Side-chain replacements in a nanobody designed against a bacterial HIT domain-containing protein

The target is a bacterial HIT domain-containing protein with the sequence: MSTPDFTLDPRLVKDTVPITSLKICQVLLMQDSSYPWLILVPNIPDLRDIDELNTAQRNQVMAEIDLASKALKTLFAPDKMNVANLGNIVEQLHIHIIARYKTDLAWPGPVWGKRPPVAYEAQALDALVEKLRTALTIA

The starting nanobody (VHH), numbered sequentially along its chain, is: QLQLVESGGGLVQAGGSMRLSCAASGTISLYLMGWHRQAPGKQRELVAKIGIIGTSYDDSVKGRFTISRDNTKNTVYLQMNSLKVEDTAVYYCAAKAILANDWDYWGQGTQVTVSS

Computed backbone of the complex, before any changes:
Amino acid sequence: MSTPDFTLDPRLVKDTVPITSLKICQVLLMQDSSYPWLILVPNIPDLRDIDELNTAQRNQVMAEIDLASKALKTLFAPDKMNVANLGNIVEQLHIHIIARYKTDLAWPGPVWGKRPPVAYEAQALDALVEKLRTALTIA
Amino acid sequence: QLQLVESGGGLVQAGGSMRLSCAASGTISLYLMGWHRQAPGKQRELVAKIGIIGTSYDDSVKGRFTISRDNTKNTVYLQMNSLKVEDTAVYYCAAKAILANDWDYWGQGTQVTVSS
Repeated sequence: MSTPDFTLDPRLVKDTVPITSLKICQVLLMQDSSYPWLILVPNIPDLRDIDELNTAQRNQVMAEIDLASKALKTLFAPDKMNVANLGNIVEQLHIHIIARYKTDLAWPGPVWGKRPPVAYEAQALDALVEKLRTALTIA
Repeated sequence: QLQLVESGGGLVQAGGSMRLSCAASGTISLYLMGWHRQAPGKQRELVAKIGIIGTSYDDSVKGRFTISRDNTKNTVYLQMNSLKVEDTAVYYCAAKAILANDWDYWGQGTQVTVSS
């Protein structure tokens, strides 16, 4: 065992709920009902930036971004998708996948810094997690 | 193959209302559904789309048109209010499977004519 086990950053744990695991990424739902917002975290230890993935890993991560984007499109019928990697605060590599509406509060800007997160109602959250898991595993 | 059949079109005066229906031959619960329209001499344009949870609309119809779905009847609706002459077009129901890139299933269309 030449590499340590993967551990999800505590701030990601705090801010999200788990949806499912794909071949390489964990899929998390951001706990802000203002925007349909997934986070993909490659389940590989010690990654910070996208260029640290090898070619096969990058290809697989891109395929999983595509899948997550299509799942959000089918569920939410958004006007646009935003895909972003930042990492200035939480340095562990994670990729944001956000469905955007022309009517959302932040449009046309990015979602960061616009307003405090709005929690999901508990039953709505459970129902959404089930729908997302179904969409990501494909019927 | 999913088959889509539109109904409810016809002649209506400006300011009036009309409801279109789209009956699907199979289960649509995991499909993105949409209404497109094509006016004479113009390209087909997306009017409204409805996912499993959310909806979105073209700016030209926002506030006047409402898309809805009834998965138990495998049917999608377009409620059109405050109709304008500019809404005159053939309206098409379309479906996109969860991982598809394009709208793969289309109905034959229903004519909506808005008279002044």

All structures and binding effects described here are computed predictions and would have to be confirmed by experiment.

The first mutant carries S56->D in CDR2, which on this prediction would make binding much weaker. Binder S56 hydrogen bonds to the backbone of target A77, whereas the mutant cannot be placed on the target with confidence. Aspartate normally cannot donate a side-chain hydrogen bond, and its charge may also be unwelcome near target D79.

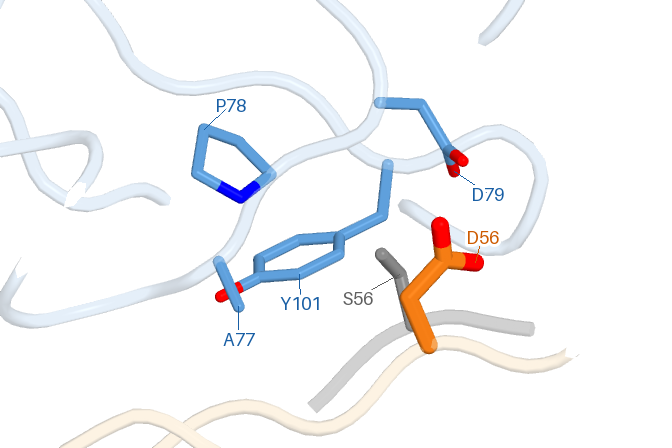
Binder S56->D, with the old side chain in gray, the new one in orange and target A77, P78, D79 and Y101 in blue. Here and below, any dashes link polar atoms that lie close in one sampled model; the discussion ignores those that don't recur across predictions.

The modelled interaction between the target and the CDR2 mutant G51->A/I52->E suffers greatly. A51 now rests against target L75, F76 and A77, but E52 keeps only the contact with target K131, losing the backbone hydrogen bonds to T74 and L75. Binder G54 and S56 also lose their bonds to the target backbone, although S56 gains one to D79. The loop appears to shift, and either replacement could be responsible.

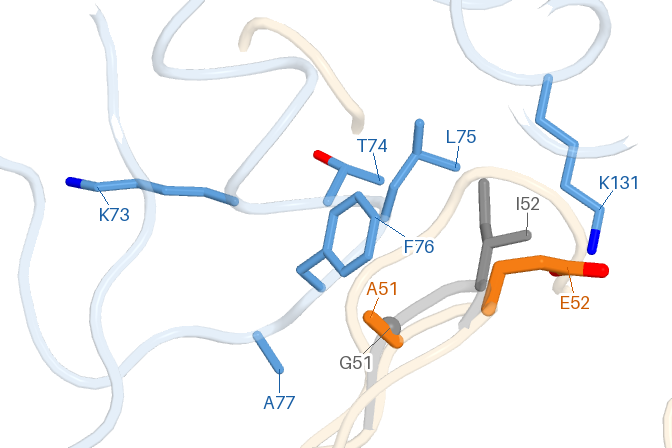
Binder G51->A/I52->E beside target T74, L75, F76, A77 and K131.

The G51->A/S56->R mutant is predicted to associate far less readily than the parent sequence, which is still the starting design. Binder G51 grazes target T74, L75 and A77, and S56 bonds to the A77 backbone. With both residues enlarged, no reliable binding arrangement emerges. Crowding is plausible, but the two effects cannot be separated.

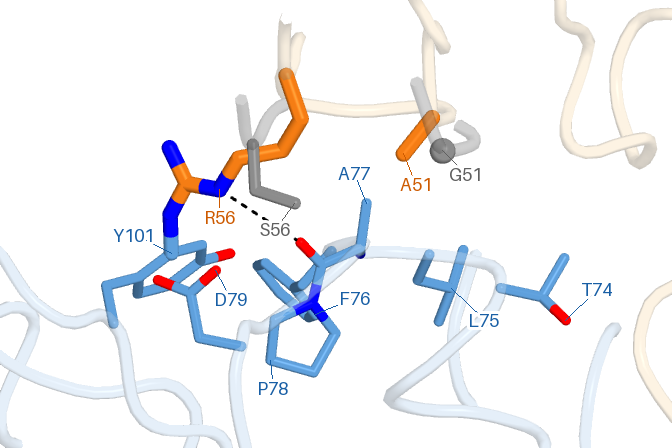
Binder G51->A/S56->R with target T74 to D79 and Y101.

With the parent sequence as the baseline, I53->T in CDR2 sharply lowers the computed affinity. Binder I53 lies against target L75, F76 and K131. Threonine keeps the backbone hydrogen bond with L75 and adds one from its side chain, but gives up that packing. The added polar bond seems a poor exchange for nonpolar contact here.

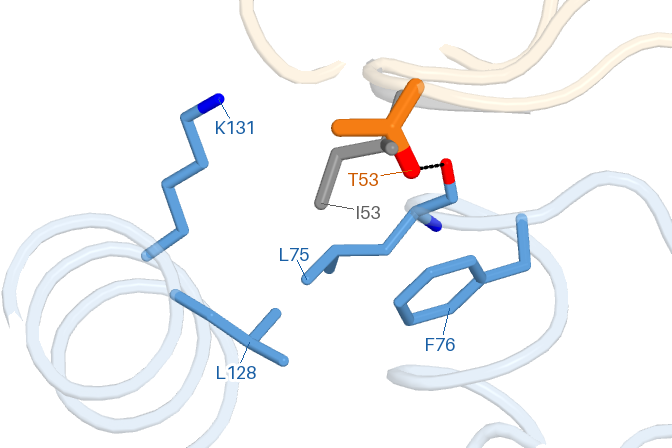
Binder I53->T among target L75, F76, L128 and K131.

The predicted affinity conferred by S56->N exceeds that of the parent sequence. Asparagine preserves the hydrogen bond to the backbone of target A77, packs against that residue and adds a hydrogen bond to target D79. Its neutral amide reaches farther than a serine hydroxyl, which probably lets it serve both partners. In CDR3, binder L99 trades contact with target I138 for A139. This mutant becomes the parent sequence.

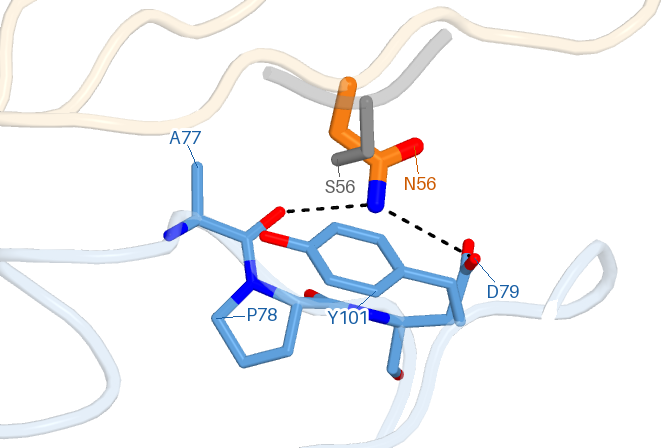
Binder S56->N beside target A77, P78, D79 and Y101.

On this prediction, G54->R in CDR2 would make binding stronger. Glycine contributes only a backbone hydrogen bond with target L75. Arginine retains it and lays its long side chain against target F76 and Y101, aromatic residues well suited to its methylene groups and flat guanidinium. This added surface likely outweighs the lost contact between binder L99 and target L67. R54 joins N56 in the parent sequence.

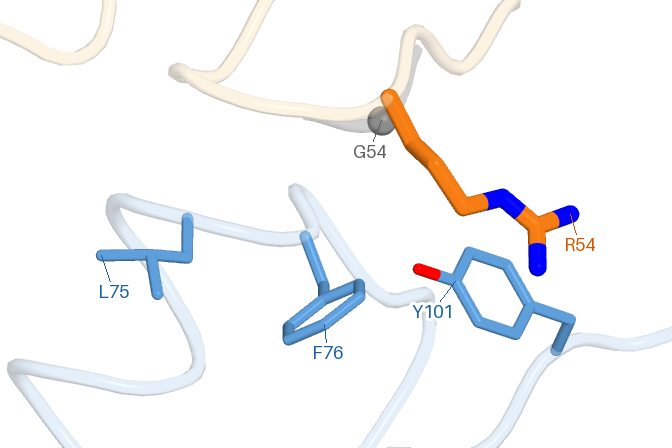
Binder G54->R with target L75, F76 and Y101.

The computed interaction with the target suffers heavily in the N56->W mutant. Tryptophan still hydrogen bonds to target D79, but loses both the backbone bond and the packing at A77. The bulky indole apparently cannot reach both partners as the small amide does.

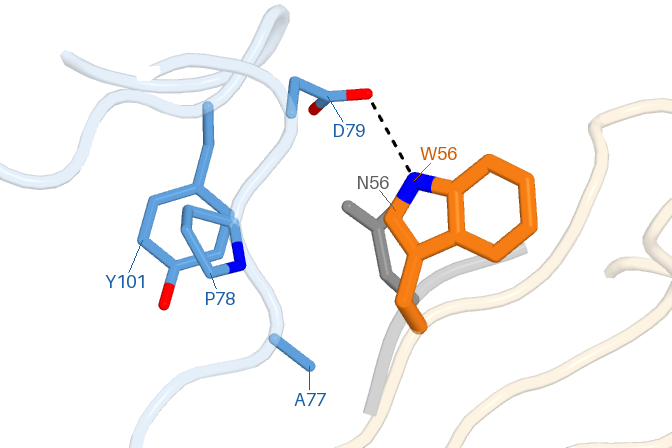
Binder N56->W near target A77, P78, D79 and Y101.

The L30->N/I53->W mutant is expected to associate much less readily than the parent sequence. In CDR1, L30 packs against target I138, whereas N30 only brushes I138 and T74. W53 keeps its backbone bond and extends to target A127 and L128, but no longer packs against L75. Either loss of nonpolar contact could matter, and the return of binder L99 to target L67 does not compensate.

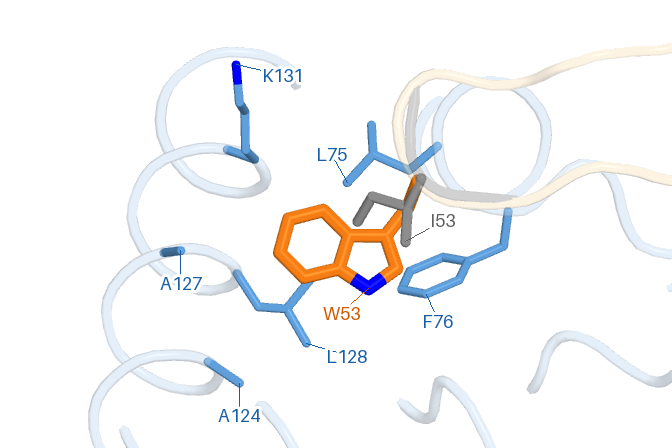
Binder I53->W among target L75, F76, A127, L128 and K131.

Relative to the parent sequence, Y31->N/L32->Y in CDR1 greatly lowers the predicted affinity. Binder Y31 makes only marginal contact with target T74, while L32 sits against T74 and A77. The mutant has no dependable placement. Tyrosine may be too large for the space at position 32, though a contribution from position 31 cannot be excluded.

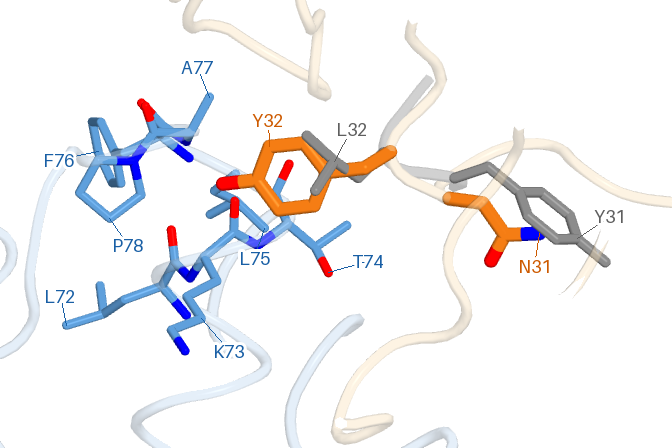
Binder Y31->N/L32->Y superimposed on the parent pose, with target L72 to P78.

The modelled affinity conferred by N56->H falls far below that of the parent sequence. Histidine hydrogen bonds to target D79 and packs against it, but lets go of A77. As with tryptophan, this suggests that engaging D79 cannot substitute for the bond to the A77 backbone.

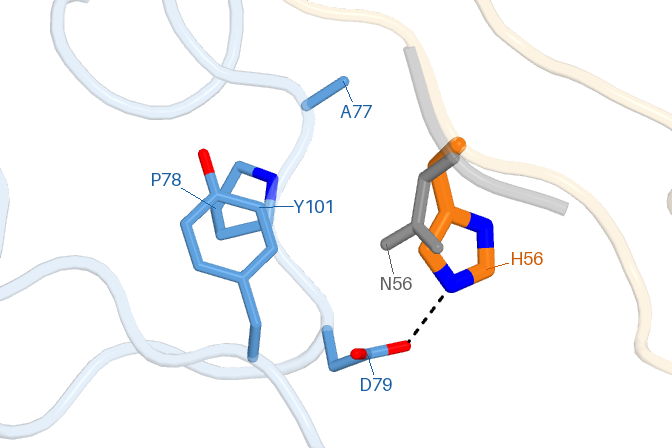
Binder N56->H beside target A77, P78, D79 and Y101.

By this calculation, K49->S at the start of CDR2 would make binding much weaker. The lysine runs along target A77 and hydrogen bonds to the backbone of P78. Serine scarcely reaches A77 and makes no bond to P78, so it is presumably too short to span the gap.

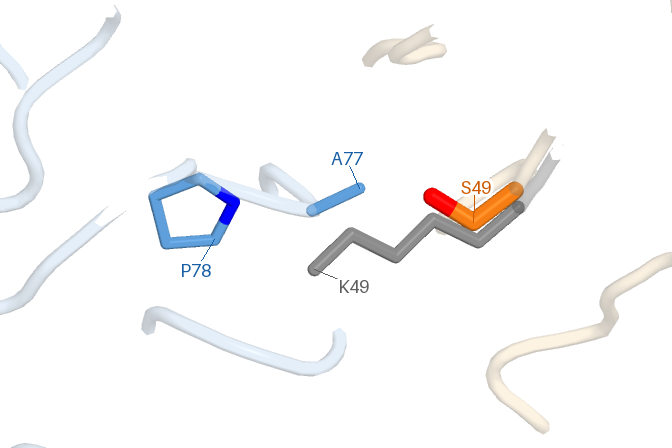
Binder K49->S with target A77 and P78.

The predicted interaction between the target and the L30->I/R54->L mutant deteriorates markedly. The contacts do not explain this: I30 still meets target I138, L54 keeps the interactions with target L75, F76 and Y101, and binder I98 even gains packing against target K70 and I138. The lost charge at position 54 and the altered branching at position 30 are both possible causes.

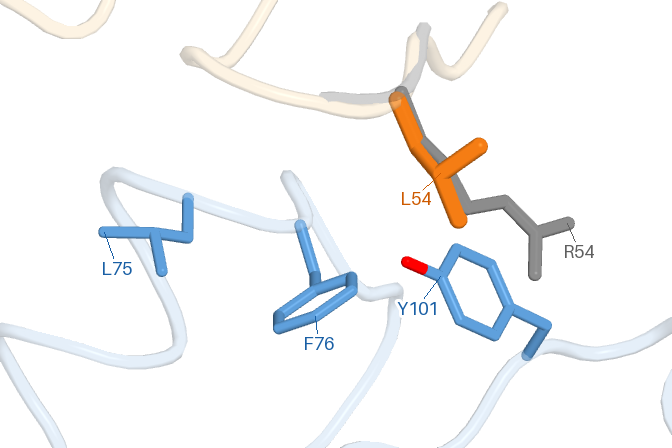
Binder R54->L beside target L75, F76 and Y101.

The R54->F/N56->W mutant is computed to associate far less readily than the parent sequence. It adopts no trustworthy pose, so the fate of the contacts with target F76, Y101, A77 and D79 is unknown. N56->W is strongly unfavorable alone, so this result says little about phenylalanine at position 54.

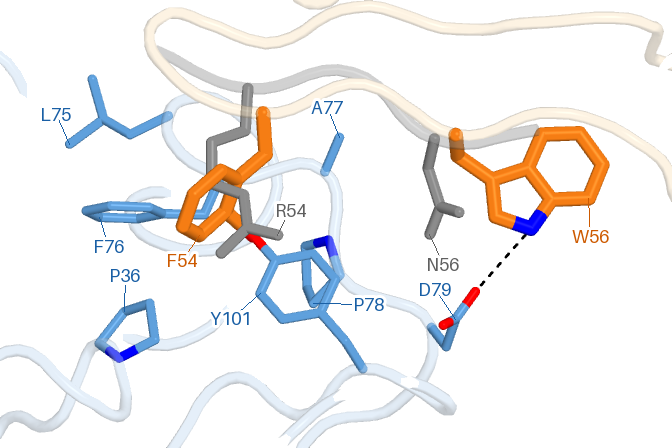
Binder R54->F/N56->W with target P36, L75 to D79 and Y101.

With the parent sequence as the baseline, Y31->K/I52->V raises the predicted affinity. K31, like the tyrosine, only skims target T74. V52 keeps the backbone hydrogen bonds with target T74 and L75 and the packing against L75 and K131, while binder positions 52 and 32 both stop packing against T74. No new contact accounts for the gain. The smaller valine may fit more comfortably, or lysine may suit the interface edge, but neither is tested alone. Both replacements are carried forward.

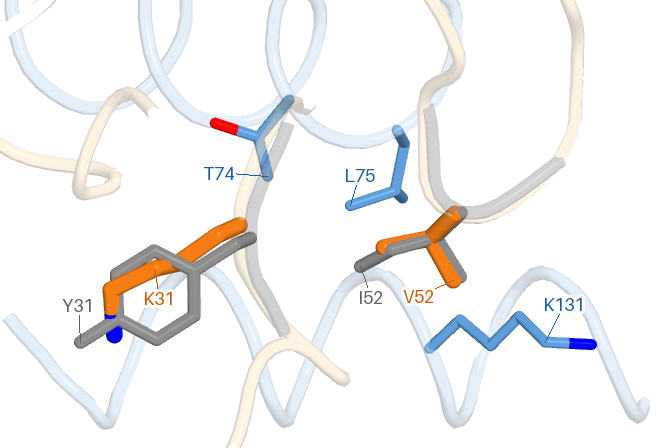
Binder Y31->K/I52->V near target T74, L75 and K131.

On this prediction, L32->I/V52->L would weaken binding considerably. In the parent sequence, L32 contacts target A77 and V52 holds T74, L75 and K131, but the mutant's position on the target is uncertain. Both replacements preserve hydrophobic character while changing branching, which suggests that shape matters at one or both sites.

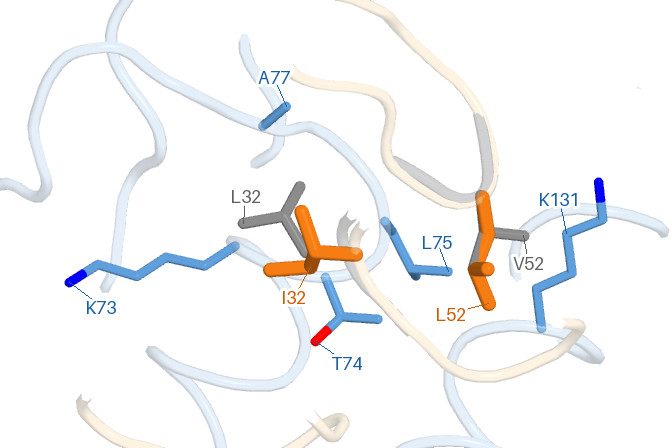
Binder L32->I/V52->L with target K73, T74, L75, A77 and K131.

The modelled interaction is essentially unaffected in the I53->F mutant. Phenylalanine retains the packing against target L75, F76 and K131 and adds A127 and L128, while binder R54 loses its backbone hydrogen bond with target L75. These changes may cancel. Unlike threonine and tryptophan, phenylalanine preserves the packing against L75, which could be why it is tolerated. The parent sequence keeps I53.

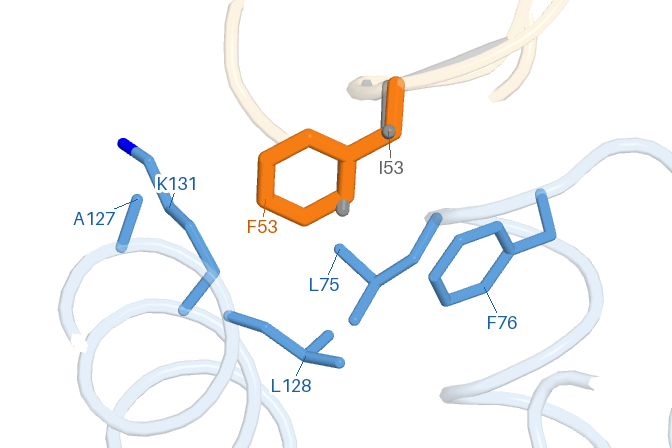
Binder I53->F among target L75, F76, A127, L128 and K131.

The T55->N mutant in CDR2 is predicted to associate about as readily as the parent sequence. Threonine has no persistent contact with the target, and asparagine only grazes target A77, so this side chain appears to contribute little. The replacement is not retained.

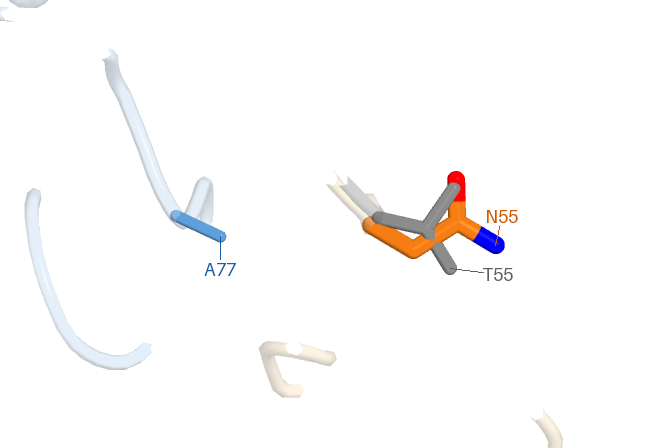
Binder T55->N near target A77.

Against the parent sequence, G51->S/I98->E steeply lowers the computed affinity. Binder G51 lightly contacts target T74, L75 and A77, and I98 in CDR3 packs against target K70, T74, A135 and I138. No well-defined complex is obtained for the mutant. Serine may crowd CDR2, or glutamate may be a poor match for a largely nonpolar patch despite the nearby lysine.

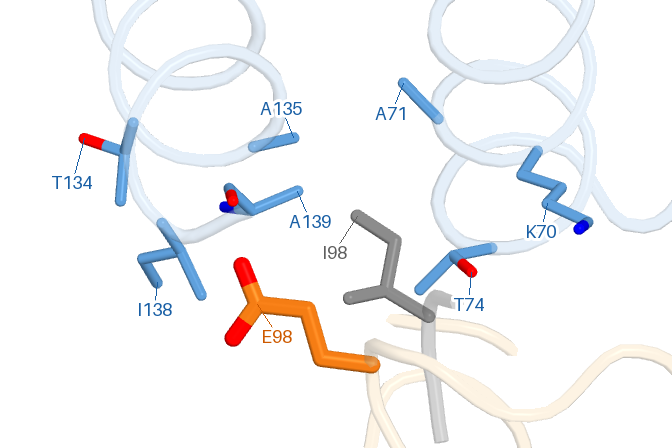
Binder I98->E superimposed on the parent pose, with target K70, T74, A135 and I138 among the residues drawn.

The best design overall carries Y31->K/I52->V/G54->R/S56->N. It is predicted to bind far better than the starting nanobody, with a confidently modelled interface.

Its sequence is: QLQLVESGGGLVQAGGSMRLSCAASGTISLKLMGWHRQAPGKQRELVAKIGVIRTNYDDSVKGRFTISRDNTKNTVYLQMNSLKVEDTAVYYCAAKAILANDWDYWGQGTQVTVSS

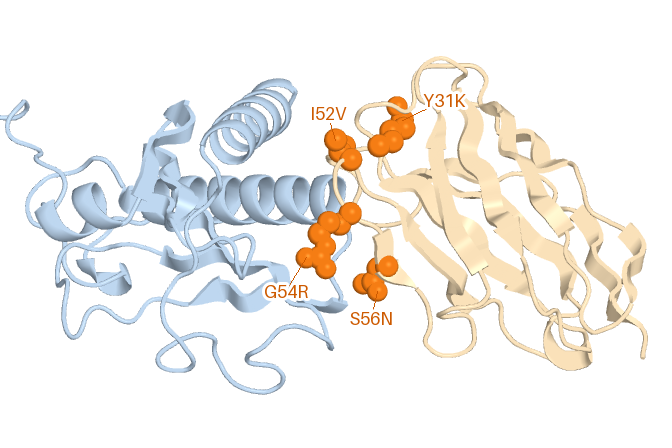
The whole final complex, with the target in pale blue, the binder in pale orange and the side chains that differ from the start as orange spheres.

Taken together, the predictions favor a binder whose CDR2 follows the target from T74 to D79, with the backbone of binder positions 52 to 54 hydrogen bonded to target T74 and L75. They favor a branched nonpolar residue, valine or isoleucine, at position 52, and isoleucine or phenylalanine at 53 to cover target L75, F76 and K131. Arginine at 54 adds contact with target F76 and Y101. Asparagine at 56 bridges the backbone of target A77 and the side chain of D79, and a long lysine at 49 reaches the backbone of target P78.

Around this core, the favored design keeps nonpolar side chains in the other loops: binder L30 against target I138, L32 against A77, I98 against K70, T74, A135 and I138, and L99 against A139. Binder N101 and the backbone of L99 hydrogen bond to target K70. Binder positions 31 and 55 lie at the margin and accommodate lysine and asparagine, respectively.

The predictions disfavor serine at binder position 49, a small polar residue at 53, and acidic or aromatic residues at 56. They also favor keeping G51, L30, L32 and I98 and avoiding glutamate at 52, although that evidence comes only from paired replacements. In general, new contacts appear most useful when they leave the existing backbone hydrogen bonds and the packing against target L75 intact.